# Designing a minibinder against a Telluribacter response regulator

The target was a response regulator from Telluribacter, possibly a single domain of it.

Target sequence: MIKNLLIIDDDPHSVELTEHVVRDYQFAEKIKVLANGREGLSYFNLLATEPNVPAPELVILDLYMPIMNGWEFLDAFSIRYRDRFPQTCFCLLSASKSPEDKLKSLSYSCVIYLINKPIAARHLGFLEKFLQSRSQLFLNTGEKWE

Starting binder sequence: MDEDEDEEKKEEREELIEDVVQYAETGAKQFIFGYDKNKNEKGAREFLRDMIEMVEEMIKELKKVREQ

Computed backbone of the complex, before any changes:
Amino acid sequence: MIKNLLIIDDDPHSVELTEHVVRDYQFAEKIKVLANGREGLSYFNLLATEPNVPAPELVILDLYMPIMNGWEFLDAFSIRYRDRFPQTCFCLLSASKSPEDKLKSLSYSCVIYLINKPIAARHLGFLEKFLQSRSQLFLNTGEKWE
Amino acid sequence: MDEDEDEEKKEEREELIEDVVQYAETGAKQFIFGYDKNKNEKGAREFLRDMIEMVEEMIKELKKVREQ
């Protein structure tokens, strides 16, 4: 179970389905929901100025949103916040299969998975195991771990 | 045999194959990114072992769908 999950998705129905699957799986202790990429950037700005507020371990990010879409958010996040939040990973949600979206997603070091909607329990299983395994790449930075 | 069942098994198998492929691709990308940035050989070996073990488990699941 991860501690902090962020969902960035403008569609209330999509959010309800995603939250249901996440809670039923018991994937995360805390879930925060934001409605677009602009709210997402504002949230990471808050996290950058409040170091005692924990960053999300995973962001479930819808690609197609008004105001600021998922790709625009990823570009801005990669420039402004990636180095400050190296443990934050992204799982992208897409409404349709697109080889171009898949190829583009591979260009972002913070993106670990691209899912065609709807998200399901099997995807959470893979994400959970992947996040546990990936954390091993960062544990040996010269500090003791609990 | 019901044609709806055959279609469902085909779709399940294709989804499992796609899961294996994406897991392997993402694993390789994250290994390259994580190792280059942190130079953690022990962590990198454990990550690769876990990735290989996960792919092996996914393949076993795929074989079960084919056998049924």

All structures and outcomes here were predicted computationally, and none was tested by experiment.

## The two helices and their connecting loop

Trial 1 combined N40I+F47L. The binder's loop residue Asn40 had rested against target Asn140, and Phe47, in helix 2, against target Phe130, Ser133, Arg134 and Leu137. Predicted binding was worse than for the starting design, which remained the parent sequence. No reliable bound arrangement emerged. Leucine may have covered less surface than the aromatic ring, but either change could have been responsible.

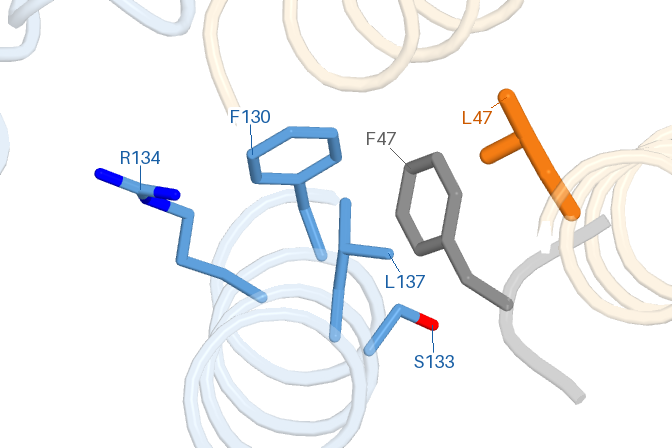
F47L near target Phe130, Ser133, Arg134 and Leu137, with the old side chain gray, the new one orange and target residues blue. Here and below, any dashes link polar atoms that lie close in one sampled model; the text goes by what most predictions agree on, which may be fewer bonds.

Trial 2 made E18D+T26N in helix 1. Binder Glu18 had no lasting contact, while Thr26 hydrogen-bonded to the backbone of target Ile112 and touched Ile112 and Phe130. With these changes, predicted binding improved, and the variant became the parent sequence. Asn26 kept the threonine's contacts. Asp18 formed a salt bridge with target Lys102, while binder Glu25 lost its own. The shorter acid may have been better placed for that lysine, though its effect was not isolated.

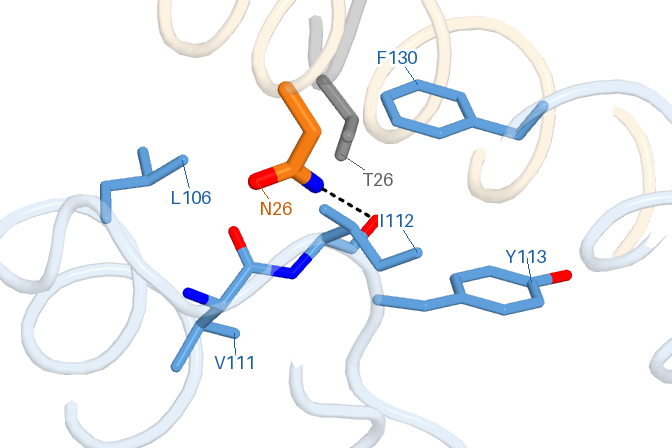
T26N among target Leu106, Val111, Ile112, Tyr113 and Phe130.

Trial 3 introduced G43D+M58L in helix 2. Binder Gly43 had only grazed target Gln136 and Leu137, and Met58 had lain against target Phe126. The variant likely lost to the parent sequence on predicted binding and was dropped. It could not be placed confidently on the target. An acid beside Leu137 may have been unfavorable, or branched leucine may have lacked methionine's reach.

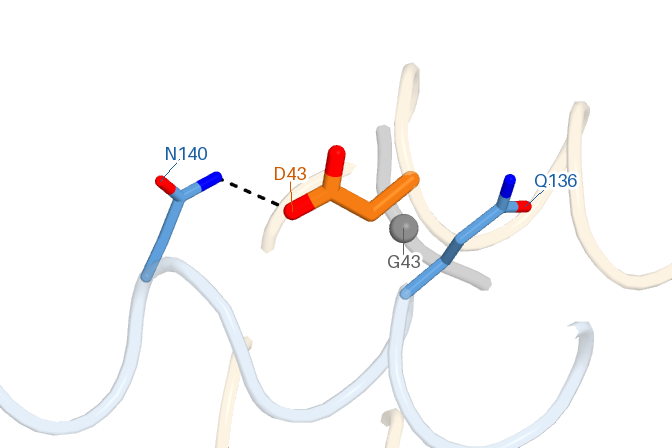
G43D beside target Gln136 and Asn140.

Trial 4 paired N26D+N40L. Binder Asn26 had bonded to the target's Ile112 backbone and touched Ile112 and Phe130, while Asn40 now bonded to the target's Gln136 backbone. The variant performed far worse than the parent sequence in the prediction and was discarded. Its position on the target was unresolved. Aspartate lacks asparagine's side-chain hydrogen-bond donor and is costly to bury, a plausible cause, although a greasy residue had again replaced Asn40.

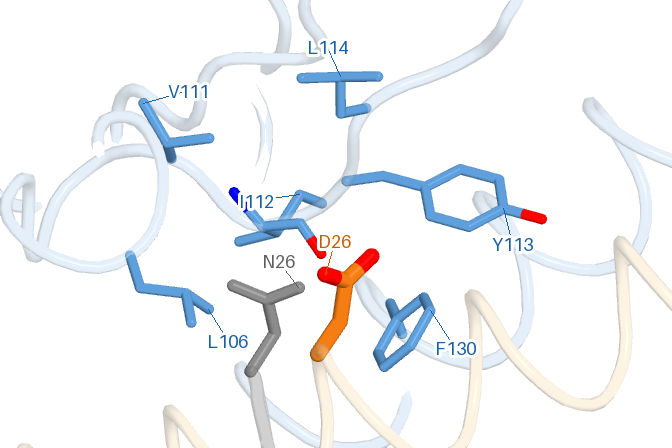
N26D among target Leu106, Val111, Ile112, Tyr113, Leu114 and Phe130.

Trial 5 made F33L+K39A. Binder Phe33, late in helix 1, had touched target Arg82, Pro86, Ser109 and Phe138, whereas Lys39 in the loop had no stable partner. The result was far better predicted binding, and both changes entered the parent sequence. Leu33 kept only Phe138, while Ala39 met target Leu137 and bonded through its backbone to target Trp145. Binder Phe31 and Tyr35 also reached Trp145, and Lys37 reached Phe138, although some polar contacts disappeared. Smaller side chains may have let the target's C-terminal segment settle closer.

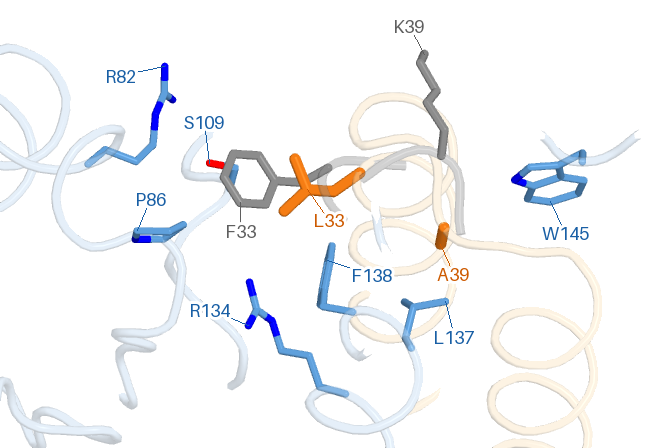
F33L+K39A with target Arg82, Pro86, Ser109, Arg134, Leu137, Phe138 and Trp145.

Trial 6 introduced G43K+M51I in helix 2. Binder Gly43 had scarcely reached target Gln136 and Leu137, and Met51 had no persistent contact. Predicted binding was better, so this variant became the parent sequence. Lys43 lay against target Leu137, Ile51 met target Phe130, and binder Lys29 gained a hydrogen bond to the target's Ser105 backbone. Isoleucine and the hydrocarbon stem of lysine both suited these nonpolar neighbors, so either could have helped.

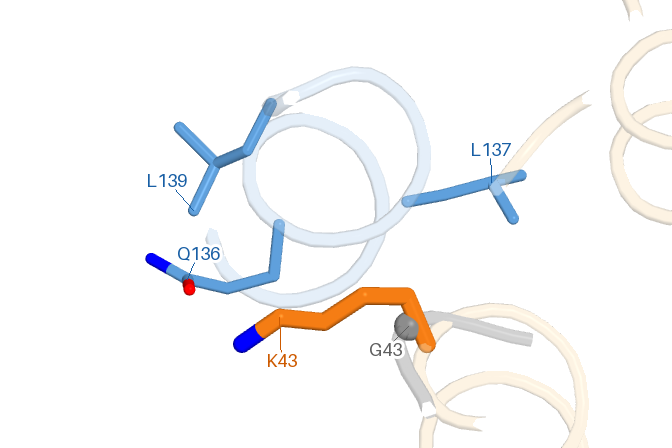
G43K beside target Gln136, Leu137 and Leu139.

## The aromatic patch and the interface edges

Trial 7 combined Y23F+K37A in helix 1. Binder Tyr23 had lain against target Phe126 and Phe130 and hydrogen-bonded to the Phe130 backbone, while Lys37 touched target Phe138. Here, predicted binding got worse, and the parent sequence stood. Phe23 kept both aromatic neighbors and added target Tyr113, but lost the hydrogen bond, as binder Lys29 lost its bond to target Ser105. Ala37 retained Phe138 and made a backbone bond with target Gly142. The missing tyrosine hydroxyl was a plausible cause.

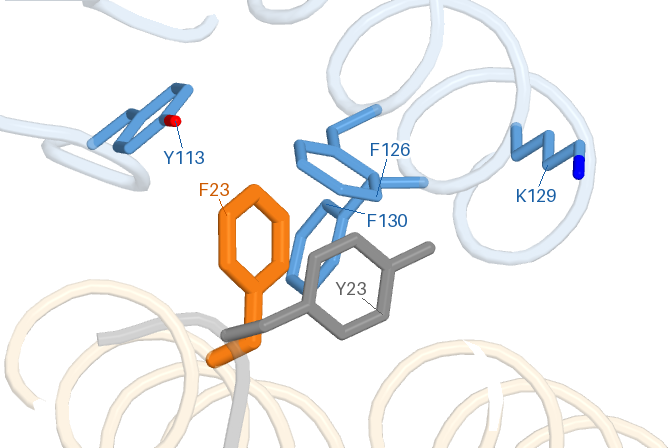
Y23F among target Tyr113, Phe126, Lys129 and Phe130.

Trial 8 made N38G+E57V. Neither the binder's Asn38, in the loop, nor Glu57, in helix 2, had a steady partner. The variant likely tied with the parent sequence on predicted binding and was not adopted. Gly38 formed a backbone hydrogen bond with target Gly142, and binder Asn40 and Glu41 reached target Glu143 and Glu146, respectively. Val57 stayed unengaged. Extra contacts with this possibly flexible tail apparently added little.

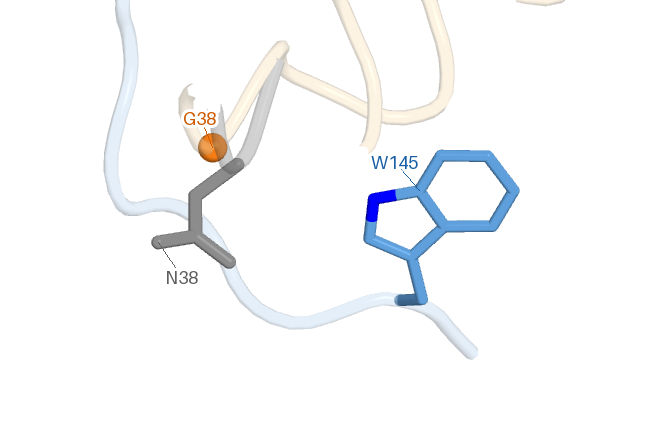
N38G near target Trp145.

Trial 9 paired Y23F+E25Q. Binder Tyr23 had held its place on target Phe126 and Phe130, and Glu25 had touched target Leu106. The variant was predicted to perform worse than the parent sequence and was set aside. Gln25 preserved its contact, whereas Phe23 again gained target Tyr113 and lost the backbone bond. Binder Lys29 also lost its Ser105 bond and its packing on Leu106 of the target, suggesting that helix 1 shifted without the hydroxyl.

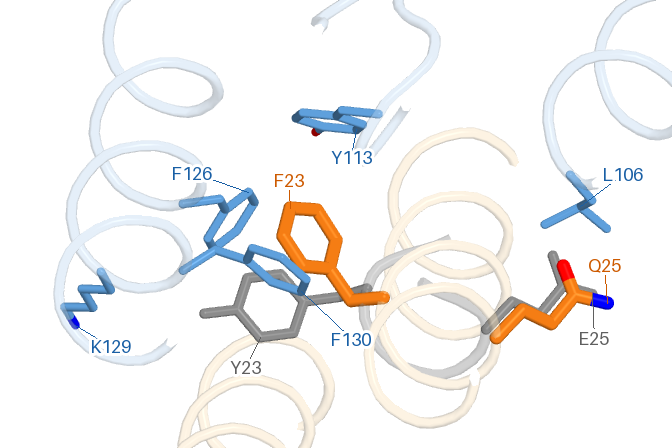
Y23F+E25Q with target Leu106, Tyr113, Phe126, Lys129 and Phe130.

Trial 10 combined Y23F+F47L. Binder Tyr23 had bonded to the target's Phe130 backbone, and Phe47 had covered target Ser133, Arg134 and Leu137. This variant came out far worse in predicted binding and was rejected. Phe23 lacked the bond, Leu47 no longer reached Leu137, and binder Gln30 lost its packing on Arg134. Weakening both helices' contacts together may explain the size of the drop.

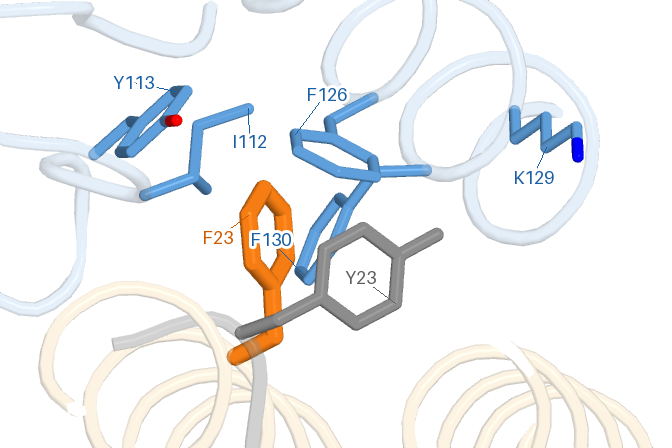
Y23F among target Ile112, Tyr113, Phe126, Lys129 and Phe130.

Trial 11 made Y23F+F47Y, moving a hydroxyl from the binder ring beside target Phe126 and Phe130 to the one beside Ser133, Arg134 and Leu137. Predicted binding was far worse, and the parent sequence was retained. Phe23 touched only Phe130, while Tyr47 kept all of its predecessor's neighbors. The new hydroxyl may have been poorly accommodated, but the contacts did not fully explain the loss.

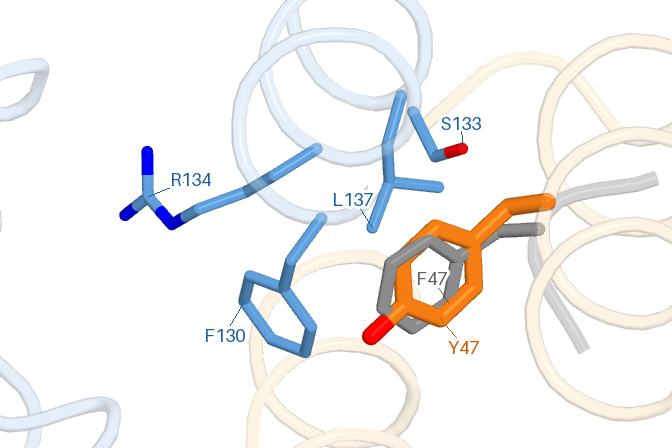
F47Y against target Phe130, Ser133, Arg134 and Leu137.

Trial 12 introduced Y23W+M58F, enlarging two binder residues that had touched target Phe126, with Tyr23 also engaging Phe130. With the larger side chains, predicted binding fell sharply, and neither was kept. Trp23 touched Phe126 and bonded to target Tyr113 but left Phe130, and Phe58 found no stable contact. Binder Glu15 also lost its salt bridge with target Arg122. The bulk probably disturbed the fit at this end of the helices.

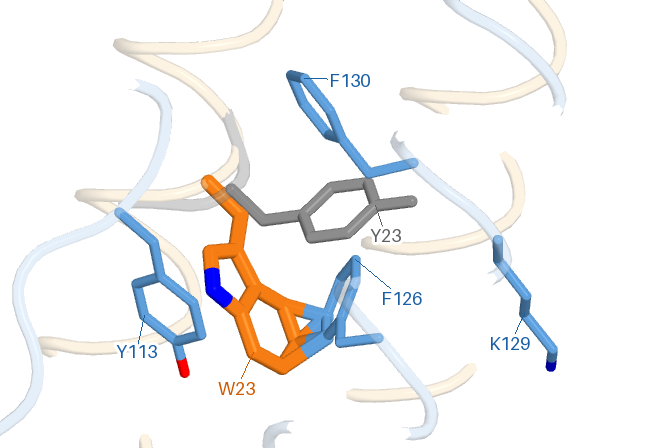
Y23W among target Tyr113, Phe126, Lys129 and Phe130.

Trial 13 paired N38G+K43A. Binder Asn38 had no regular partner, and Lys43 had rested on target Leu137. The variant was predicted to roughly match the parent sequence, which stayed in place. Gly38 again bonded to the target's Gly142 backbone, and Ala43 touched target Leu137 and Asn140. Lysine's charge therefore seemed dispensable, with a methyl group enough to maintain the contact.

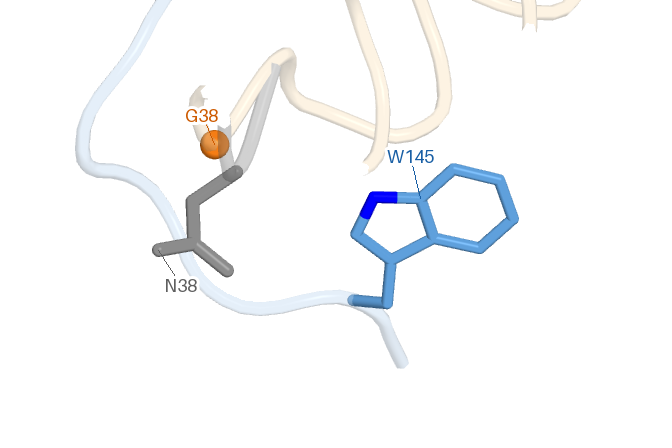
N38G near target Trp145.

## Contacts along the helical faces

Trial 14 made E15N+N38M. Binder Glu15, in helix 1, had formed a salt bridge with target Arg122, while Asn38 was unengaged. The variant performed far worse than the parent sequence in the prediction and was dropped. Asn15 bonded to target Lys97 instead, and binder Asp18 switched from target Lys102 to Lys97. Met38 touched target Leu137, but binder Leu33 left target Phe138. Losing the charge pair may have let helix 1 slip, though methionine could also have contributed.

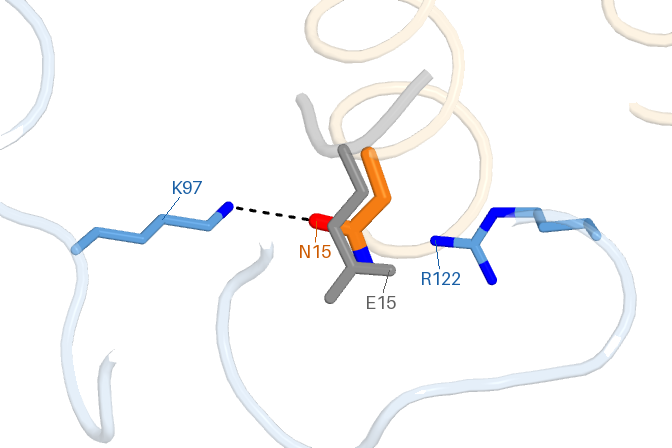
E15N with target Lys97 and Arg122.

Trial 15 combined Y23G+N38D. Binder Tyr23 had supplied packing on target Phe126 and Phe130 and a backbone bond, whereas Asn38 had no lasting contact. The result was far worse predicted binding, and the variant was discarded. No dependable complex was obtained. Glycine removed both ring and hydroxyl and tends to destabilize helices, making it the likelier cause.

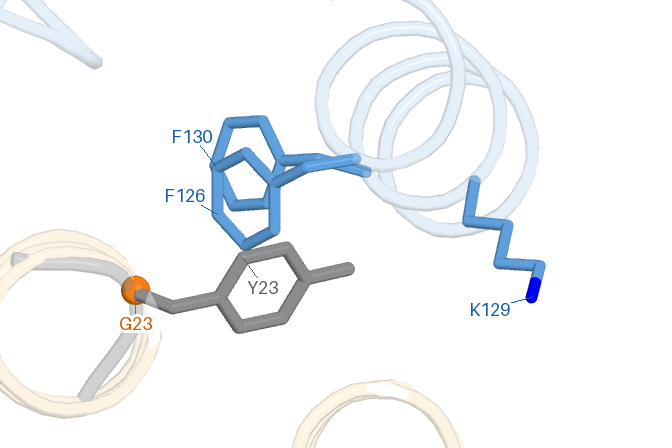
Y23G beside target Phe126, Lys129 and Phe130.

Trial 16 introduced E11D+I51S. Binder Glu11, in helix 1, had no steady contact, and Ile51 had pressed against target Phe130. Predicted binding was worse, so the parent sequence was kept. Neither new residue engaged the target. Small, polar serine probably left Phe130 less well covered, consistent with a useful role for isoleucine.

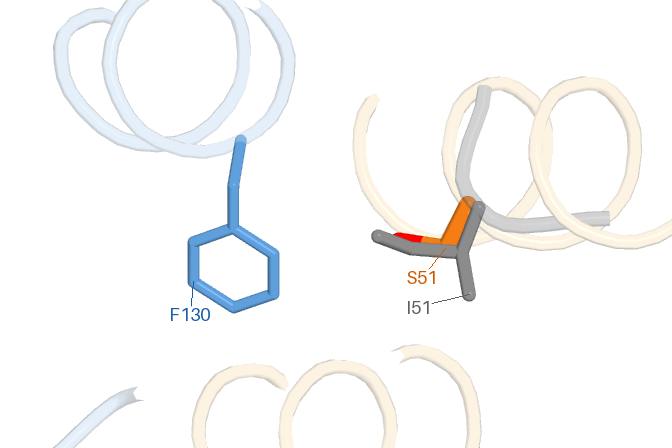
I51S beside target Phe130.

## What the target wants from a binder

The best design came from trial 6 and carried E18D+T26N+F33L+K39A+G43K+M51I. It had a confidently modelled interface and was predicted to bind far better than the starting design.

Final binder sequence: MDEDEDEEKKEEREELIDDVVQYAENGAKQFILGYDKNANEKKAREFLRDIIEMVEEMIKELKKVREQ

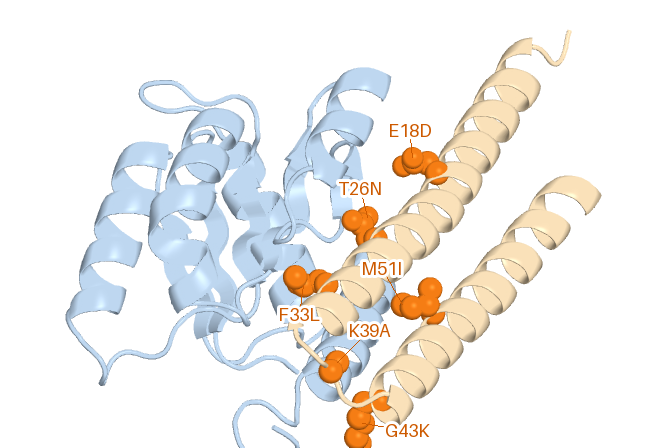
The whole final complex, with the target pale blue, the binder pale orange and side chains that differ from the start shown as orange spheres.

The predictions favored close nonpolar packing around target Phe126 and Phe130, supplied by binder Tyr23, Ile51, Met54 and Met58. Tyrosine at 23 had the strongest support, since every variant replacing it fared worse, although none changed it alone. Its ring and its backbone hydrogen bond both appeared useful. Nearby, phenylalanine was favored at binder position 47, and modest side chains at 33 and 39 suited target Phe138 and Leu137.

Along helix 1, the favored design placed acids at 15 and 19 opposite target Arg122, and at 18 opposite target Lys102. Binder Gln22, Asn26, Lys29 and Gln30 offered hydrogen bonds to the target's backbone between Ser105 and Leu114. Of these, only position 26 was varied, and a neutral polar side chain was preferred.

With the caution that all changes came in pairs, the predictions argued against removing the binder's Tyr23 hydroxyl or Glu15 charge, placing acids at 26 or 43, making Asn40 hydrophobic, shrinking Ile51 to serine, or replacing Phe47 or Met58. Glycine at 38, alanine at 43 and valine at 57 appeared tolerated, but the added contacts with the target's tail in those variants brought no predicted gain.